# Substitutions in a nanobody directed at an Aphidinae DUF4806 domain-containing protein

Target, DUF4806 domain-containing protein from Aphidinae: MFPIENEEDLYIFENKIKLENGFRESLIIKLSVLTDSNDLGNSVRRVIGRMVKDDVLVKYSLFGFKKKQCFSSLLSYRLIIDAIRTNIKYKNIPEKDIDNCLGVWLSHAPFRLKKKNSNQSNKL

Starting nanobody (the binder), numbered sequentially: QVQLVESGGGLVQPGGSLRLSCVDSRSPLSLYPSNWYRQAPGKERELVAALTIGGTTGYADSVKGRFTISRDNAKNTVYLQMRDLKPEDTAVYYCNLRLPGLFARNPWGQGTQVTVSS

In silico complex, binder last:
């Protein structure tokens, strides 16, 4: 199931969390295990990094500016928020703080993908 | 079905201000991310300002520092406060709710015309 590797798998996943009873709630618990009570940024990076590959994330920005797709309109976005907030340390943290971490991760996806592709070329 | 009505546009001189409004009589706007777009003649519609459910805002570089998106939950209204307007801001302005889910679409409203000229 994770990581989501392409847009078709993201579409299937989005429909599953929308339509399948109990699936979303079980994922929130499983993803919350990845959180780090001492480091919100690391918690967010671990959760979204487990869920979605950079090949997909590179097409997104938090709001969809510069002709990118909008990550904050996805059900997966709300799922991440809820998983972070399951950690009692982060239960009442402003969503803006989580959003900032997501925005940074998304903006860096092209660079992470470029580095990965360069390493694969060197291993011919 | 979501039905959005934009208002508050008009003719204004460069440097002037306008406040656009977006209302939806069917759905609480506080339940959805809300966005403002604009479309100038002969150009593609572009995202101008965005507001998440949690209140995080984002802006296109061309309007940052001049435009402010906000929401009044009591009036179920989303606003776009525009200051220091320039001729290049001339466009039809649209609001749109972001329905949850991949590829979800909202119908566009009629928009409201903003014209900035001497």
């Amino acid at each position: 199931m994770f990581p989501i590797e392409n847009e078709e798998d993201l579409y299937i996943f989005e429909n599953k969390i929308k339509l399948e009873n109990g699936f979303r709630e079980s994922l929130i618990i499983k993803l919350s295990v990845l959180t780090d009570s001492n480091d919100l940024g690391n918690s967010v990076r671990r959760v979204i990094g487990r869920m979605v590959k950079d090949d997909v994330l590179v097409k997104y920005s938090l709001f969809g500016f510069k002709k990118k797709q909008c990550f904050s309109s996805l059900l997966s976005y709300r799922l991440i928020i809820d998983a972070i907030r399951t950690n009692i340390k982060y239960k009442n943290i402003p969503e803006k703080d989580i959003d900032n971490c997501l925005g940074v991760w998304l903006s860096h996806a092209p660079f992470r993908l470029k580095k990965k592709n360069s390493n694969q070329s060197n291993k011919l | 079905q979501v039905q959005l009505v934009e208002s508050g546009g008009g003719l204004v001189q460069p440097g002037g201000s306008l406040r656009l409004s977006c209302v939806d009589s069917r759905s609480p706007l506080s339940l959805y991310p809300s966005n403002w777009y604009r479309q100038a003649p002969g150009k593609e519609r572009e995202l101008v300002a965005a507001l998440t459910i949690g209140g995080t805002t984002g802006y296109a570089d061309s309007v940052k520092g001049r435009f402010t998106i906000s929401r009044d939950n009591a009036k179920n209204t989303v606003y776009l406060q525009m200051r220091d307007l320039k001729p290049e801001d001339t466009a039809v302005y649209y609001c749109n709710l972001r329905l949850p889910g991949l590829f979800a679409r909202n119908p566009w409203g009629q928009g409201t015309q903003v014209t900035v000229s001497s």

All structures and binding outcomes below were computed rather than measured.

## CDR2 and the tip of CDR3

The first mutant combined G to E at position 58 (CDR2) with L to F at position 102 (CDR3). G58 had grazed target F63 and F65, while L102 had packed against target L10, Y11, E14 and L74. With these substitutions, predicted binding weakened sharply, and no reliable complex emerged. A charge beside two aromatic rings may have been costly, but the two effects could not be separated.

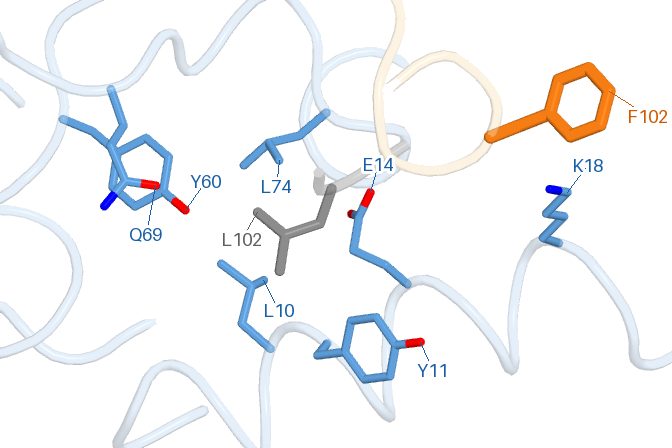
L to F at position 102, overlaid on the earlier pose near target L10, Y11, E14 and L74, with the old side chain gray, the new one orange and target residues blue. Each close-up shows one of several predicted models, with close polar atoms joined by dashes; only those that persist from model to model count as bonds in the text.

Y to H at position 59 replaced a CDR2 residue that only brushed target F65. This mutant's predicted binding paralleled that of the current lead, still the starting design, which was retained. Histidine made the same marginal contact, suggesting that the position contributed little.

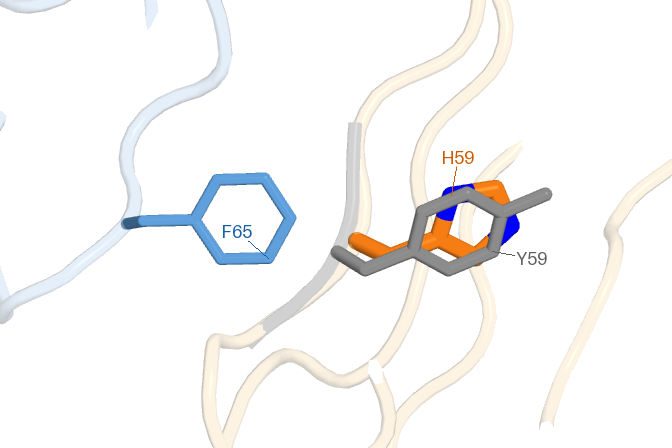
Y to H at position 59, beside target F65.

T to Q at position 56 (CDR2) was paired with G to D at position 58. T56 had rested against target F63 and D99 and hydrogen-bonded to D99, and G58 had lain at the edge of target F63 and F65. Within the binder, these changes greatly decreased predicted affinity, leaving the pose uncertain. The longer glutamine may have misplaced the hydrogen bond, or aspartate may have suited the aromatic surface poorly.

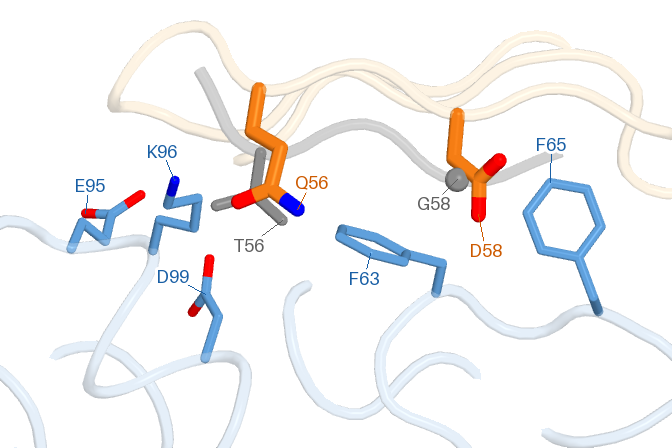
T to Q at position 56 and G to D at position 58, with target F63, F65 and D99.

Next came A to P at position 50 and G to H at position 54, both in CDR2. A50 had contacted target F63 and F65, and G54 had just reached target E95. Relative to the current lead, computed affinity was lowered substantially, and docking was unresolved. Introducing proline and removing glycine both restrict the backbone, so either could have distorted CDR2.

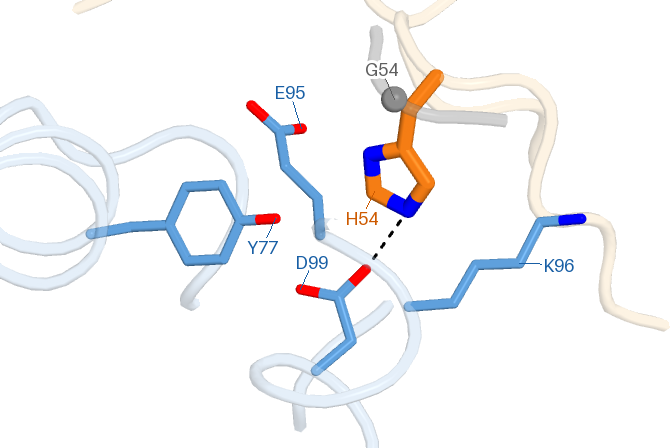
G to H at position 54, near target E95, K96 and D99.

G to I at position 58 accompanied L to Q at position 102, altering the light contact with target F63 and F65 and the packing on target L10, Y11, E14 and L74. Recognition of the target was predicted to deteriorate, with no dependable pose. Isoleucine may have crowded the rings, or polar glutamine may have matched a largely hydrophobic patch poorly.

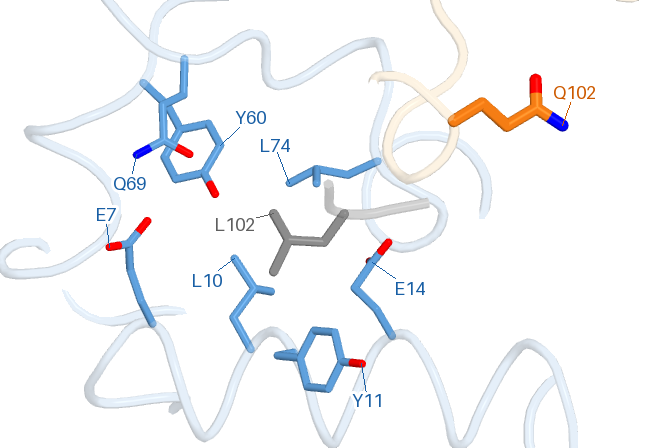
L to Q at position 102, overlaid on the earlier pose near target L10, Y11, E14 and L74.

T to I at position 56 was tested alone, at the residue touching target F63 and hydrogen-bonding to target D99. With this substitution, modelled binding weakened, and the binder could not be placed with confidence. Isoleucine keeps threonine's branching but is larger and lacks its hydroxyl, so loss of the bond to D99 was a likely cause.

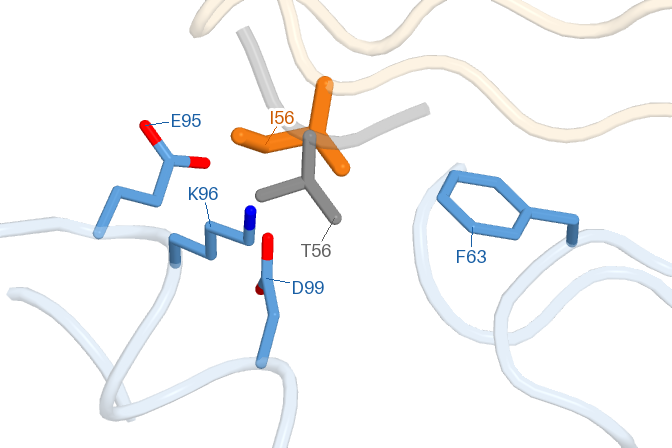
T to I at position 56, with target F63 and D99.

## The surface around target F63 and S72

T to L at position 52 (CDR2) was combined with P to N at position 100 (CDR3). T52 had packed against target F63, and P100 against target L75. This mutant was predicted to outperform the current lead in binding and replaced it. L52 reached target L62 and S72 as well as F63, while N100 kept the L75 contact. Leucine plausibly covered more nonpolar surface, although this pair alone could not assign the credit.

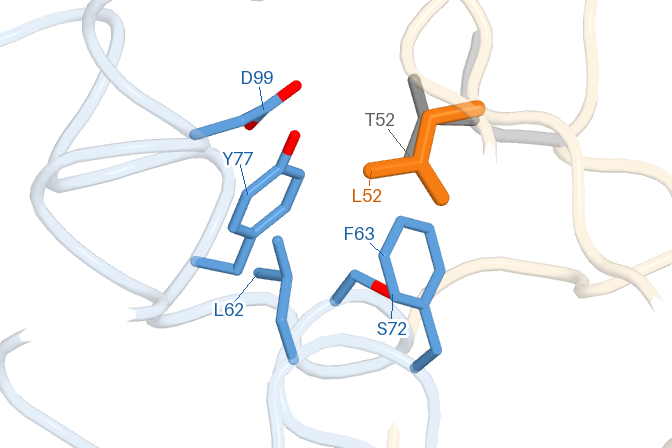
T to L at position 52, with target L62, F63 and S72.

On the new lead, A to Q at position 50 was joined by T to S at position 56. Both original residues had touched target F63, and T56 had also bonded to target D99. These changes markedly decreased the binder's expected affinity and yielded no trustworthy complex. Serine retains a hydroxyl, so crowding by glutamine or loss of threonine's methyl group may have been responsible.

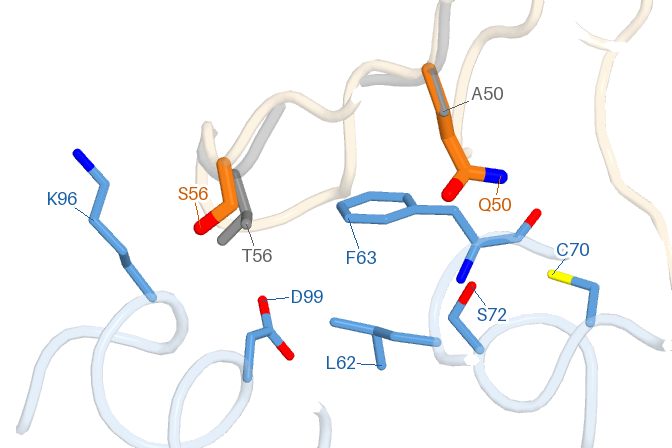
A to Q at position 50 and T to S at position 56, overlaid on the earlier pose near target F63 and D99.

The next substitutions were L to F at position 52 and R to G at position 98 (CDR3). L52 had lain against target L62, F63 and S72, and R98 against target C70 and S73. Relative to the current lead, predicted affinity fell steeply, and the pose was undetermined. The ring may have been too bulky, while glycine removed a contacting side chain and could have loosened CDR3.

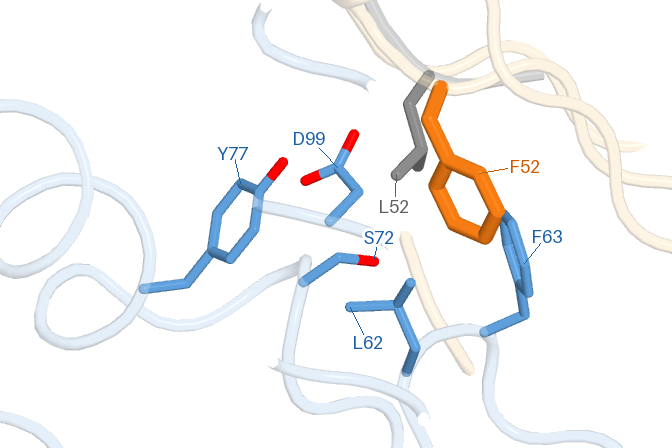
L to F at position 52, overlaid on the earlier pose near target L62, F63 and S72.

T to I at position 56 returned alongside F to K at position 103 (CDR3). T56 had engaged target F63 and D99, and F103 had packed on target Y11 and N15. Recognition was expected to deteriorate severely, and no convincing arrangement was found. The drop exceeded that for I56 alone on the earlier lead, hinting that the aromatic contact with Y11 also mattered.

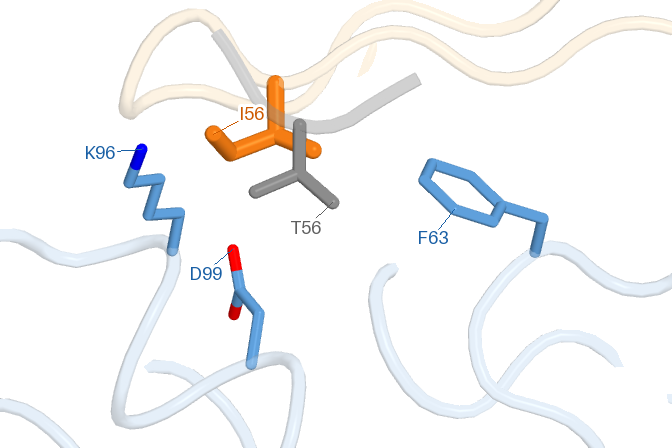
T to I at position 56, with target F63, K96 and D99.

L to M at position 52 and F to S at position 103 altered the residues facing target L62, F63 and S72 and target Y11 and N15, respectively. With both substitutions, computed binding weakened greatly, without a credible pose. Methionine is a fairly conservative replacement, which made loss of the F103 ring the likelier, though unproven, explanation.

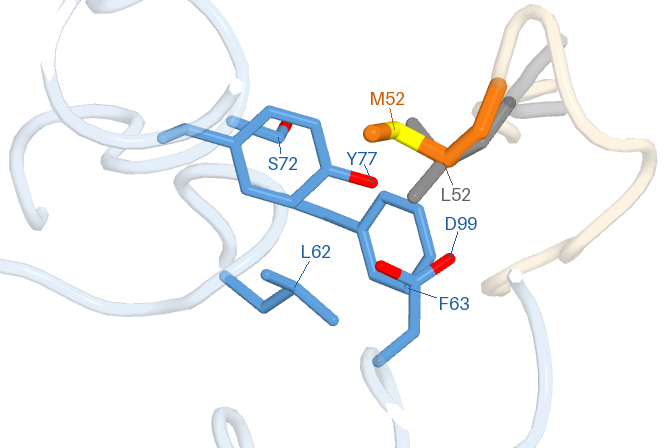
L to M at position 52, with target L62, F63 and S72.

L to F at position 52 was then paired with I to L at position 53 (CDR2). L52 had contacted target L62, F63 and S72, whereas I53 had only skimmed target R78. This mutant's predicted binding fell far below the current lead's, and its placement was unreliable. Both F52 mutants had now fared badly, consistent with limited room there, although neither isolated the substitution.

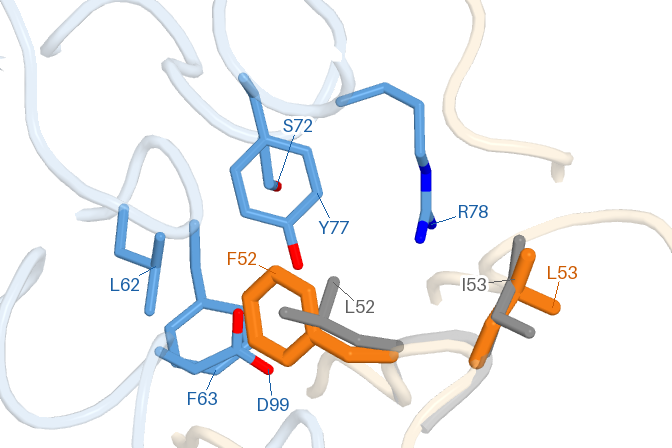
L to F at position 52 and I to L at position 53, overlaid on the earlier pose near target L62, F63, S72 and R78.

## CDR1, CDR2 and CDR3 around target S72 to L75

P to L at position 33 (CDR1) was combined with L to F at position 102. P33 had made no consistent target contact, and L102 had packed against target L10, Y11, E14 and L74. Within the binder, these changes increased predicted affinity, and the mutant became the current lead. L33 now met target S72 and S73, while F102 kept leucine's partners. Either the added contact or the larger ring could have helped. That F102 was tolerated here cast suspicion on E58 in the first mutant.

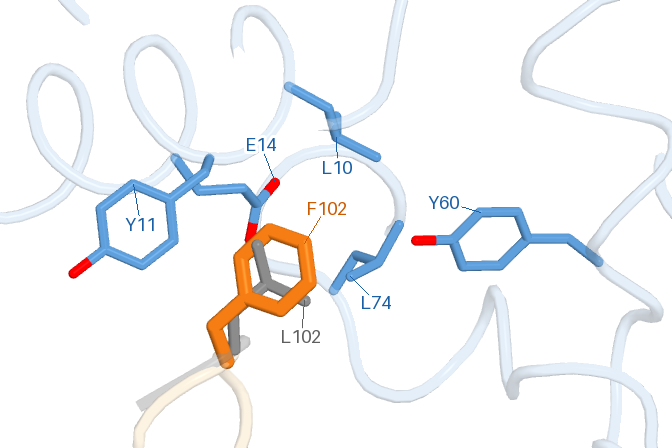
L to F at position 102, with target L10, Y11, E14 and L74.

L to T at position 52 restored the starting residue where leucine had touched target F63 and S72. Relative to the current lead, modelled affinity was lowered. T52 lost S72 but kept F63 and hydrogen-bonded to target D99. Binder L33 also gained contact with F63, and the backbone of binder G54 bonded to target E95. Leucine's nonpolar bulk was apparently worth more than these additions, and it was kept.

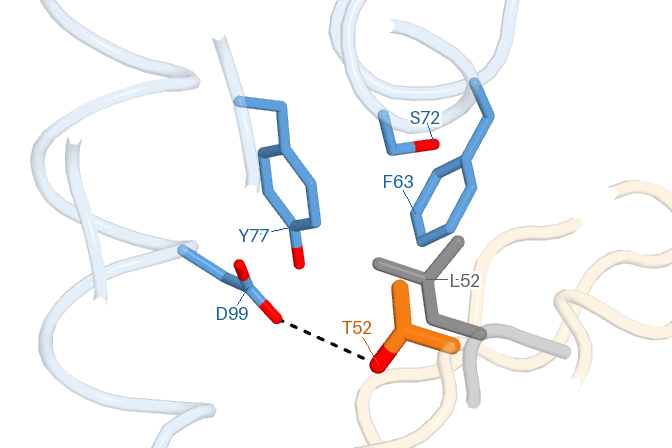
L to T at position 52, with target F63, S72 and D99.

N to V at position 100 replaced a residue that by then only grazed target S72, S73 and L75. Recognition of the target was predicted to improve, and this mutant became the current lead. V100 packed against L75, probably because a compact hydrophobic side chain suited that leucine better than an amide did.

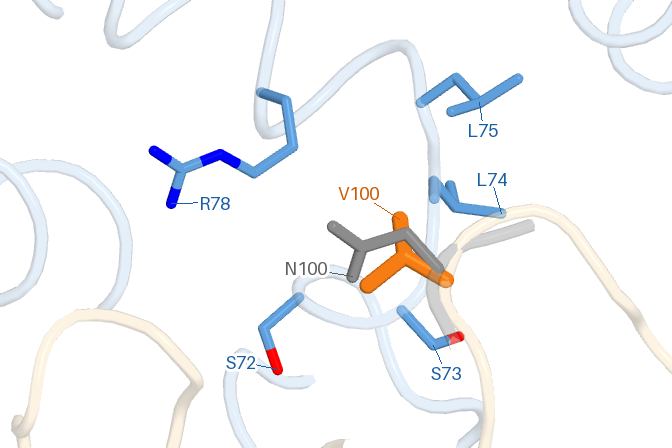
N to V at position 100, with target S72, S73 and L75.

L to T at position 52 was next coupled with F to L at position 102. In the current lead, L52 had contacted target F63 and S72, while F102 had only brushed target K18. With both reversions, predicted binding weakened sharply. T52 retained only F63, L102 packed on target Y11, E14 and L74, and binder V100 reached L74, but the backbone hydrogen bond from binder G101 to K18 disappeared. The drop exceeded that for T52 alone on the previous lead, so F102 may have helped by shaping CDR3 rather than through its own contacts.

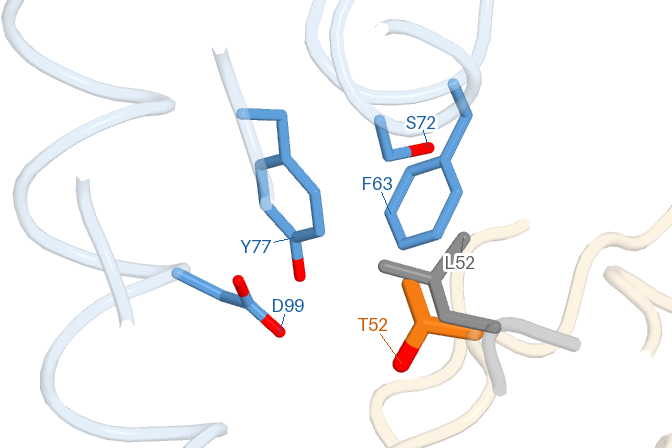
L to T at position 52, with target F63, S72, Y77 and D99.

L to T at position 52 was also combined with V to H at position 100. L52 had rested on target F63 and S72, and V100 on target L75. This mutant was predicted to underperform the current lead in binding. T52 touched F63 and bonded to target D99. H100 bonded to the S72 backbone and contacted target S73, L75, Y77 and R78, and binder F102 regained target L10, Y11 and E14. However, binder L33 lost S72, and binder G101 lost its bond to target K18. T52 alone might have explained the decline, leaving histidine's effect unclear.

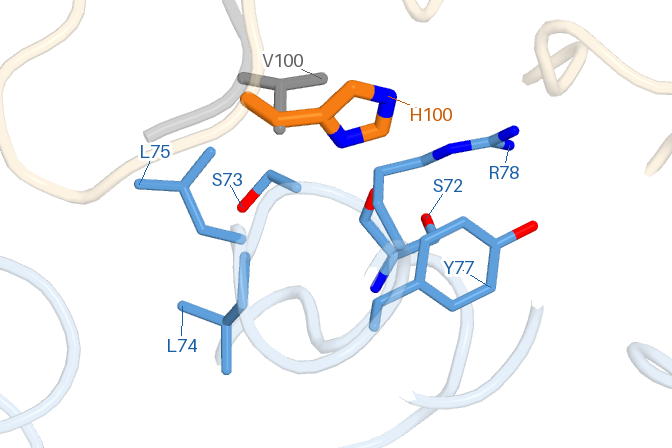
V to H at position 100, with target S72, S73, L75, Y77 and R78.

L to Y at position 33 was paired with G to V at position 58. L33 had packed on target S72 and S73, and G58 had lightly touched target F63 and F65. These changes greatly decreased the binder's computed affinity, and no well-defined complex resulted. Either larger side chain could have crowded the interface.

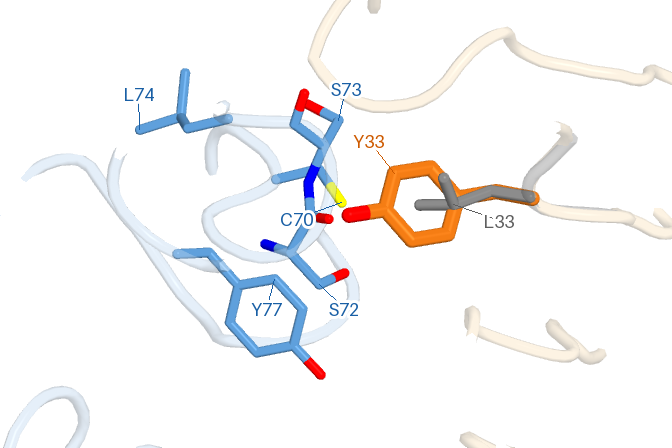
L to Y at position 33, overlaid on the earlier pose near target S72 and S73.

## The interface as a whole

The best design carried L33, L52, V100 and F102. It was predicted to bind far better than the starting nanobody, although its modelled interface was only moderately certain.

Final sequence: QVQLVESGGGLVQPGGSLRLSCVDSRSPLSLYLSNWYRQAPGKERELVAALLIGGTTGYADSVKGRFTISRDNAKNTVYLQMRDLKPEDTAVYYCNLRLVGFFARNPWGQGTQVTVSS

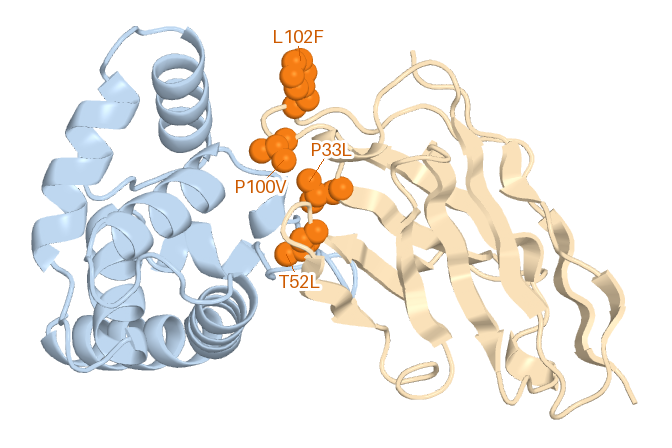
The final complex, with the target pale blue, the binder pale orange and side chains differing from the start as orange spheres.

The predictions favored nonpolar coverage of target F63 and F65, supplied by binder A50 and L52 and framework residues L47 and A60, with binder E44 forming a salt bridge to target K67 nearby. Along target S72 to L75, they favored medium-sized aliphatic side chains at binder positions 33, 52 and 100, with the clearest evidence for L52 and V100. Phenylalanines were preferred at 102 and 103, the latter packing on target Y11 and L74, though neither was tested alone. The favored polar contacts were binder T56 with target D99, binder R98 against target S73, and backbone hydrogen bonds from binder G101 to target K18 and S73.

The predictions argued against replacing T56 or returning to threonine at 52. On the weaker evidence of paired substitutions, they also disfavored any side chain tried at 58, proline or glutamine at 50, aromatic rings at 33 or 52, and polar residues at 102 or 103. Extra contacts did not by themselves guarantee better predicted binding.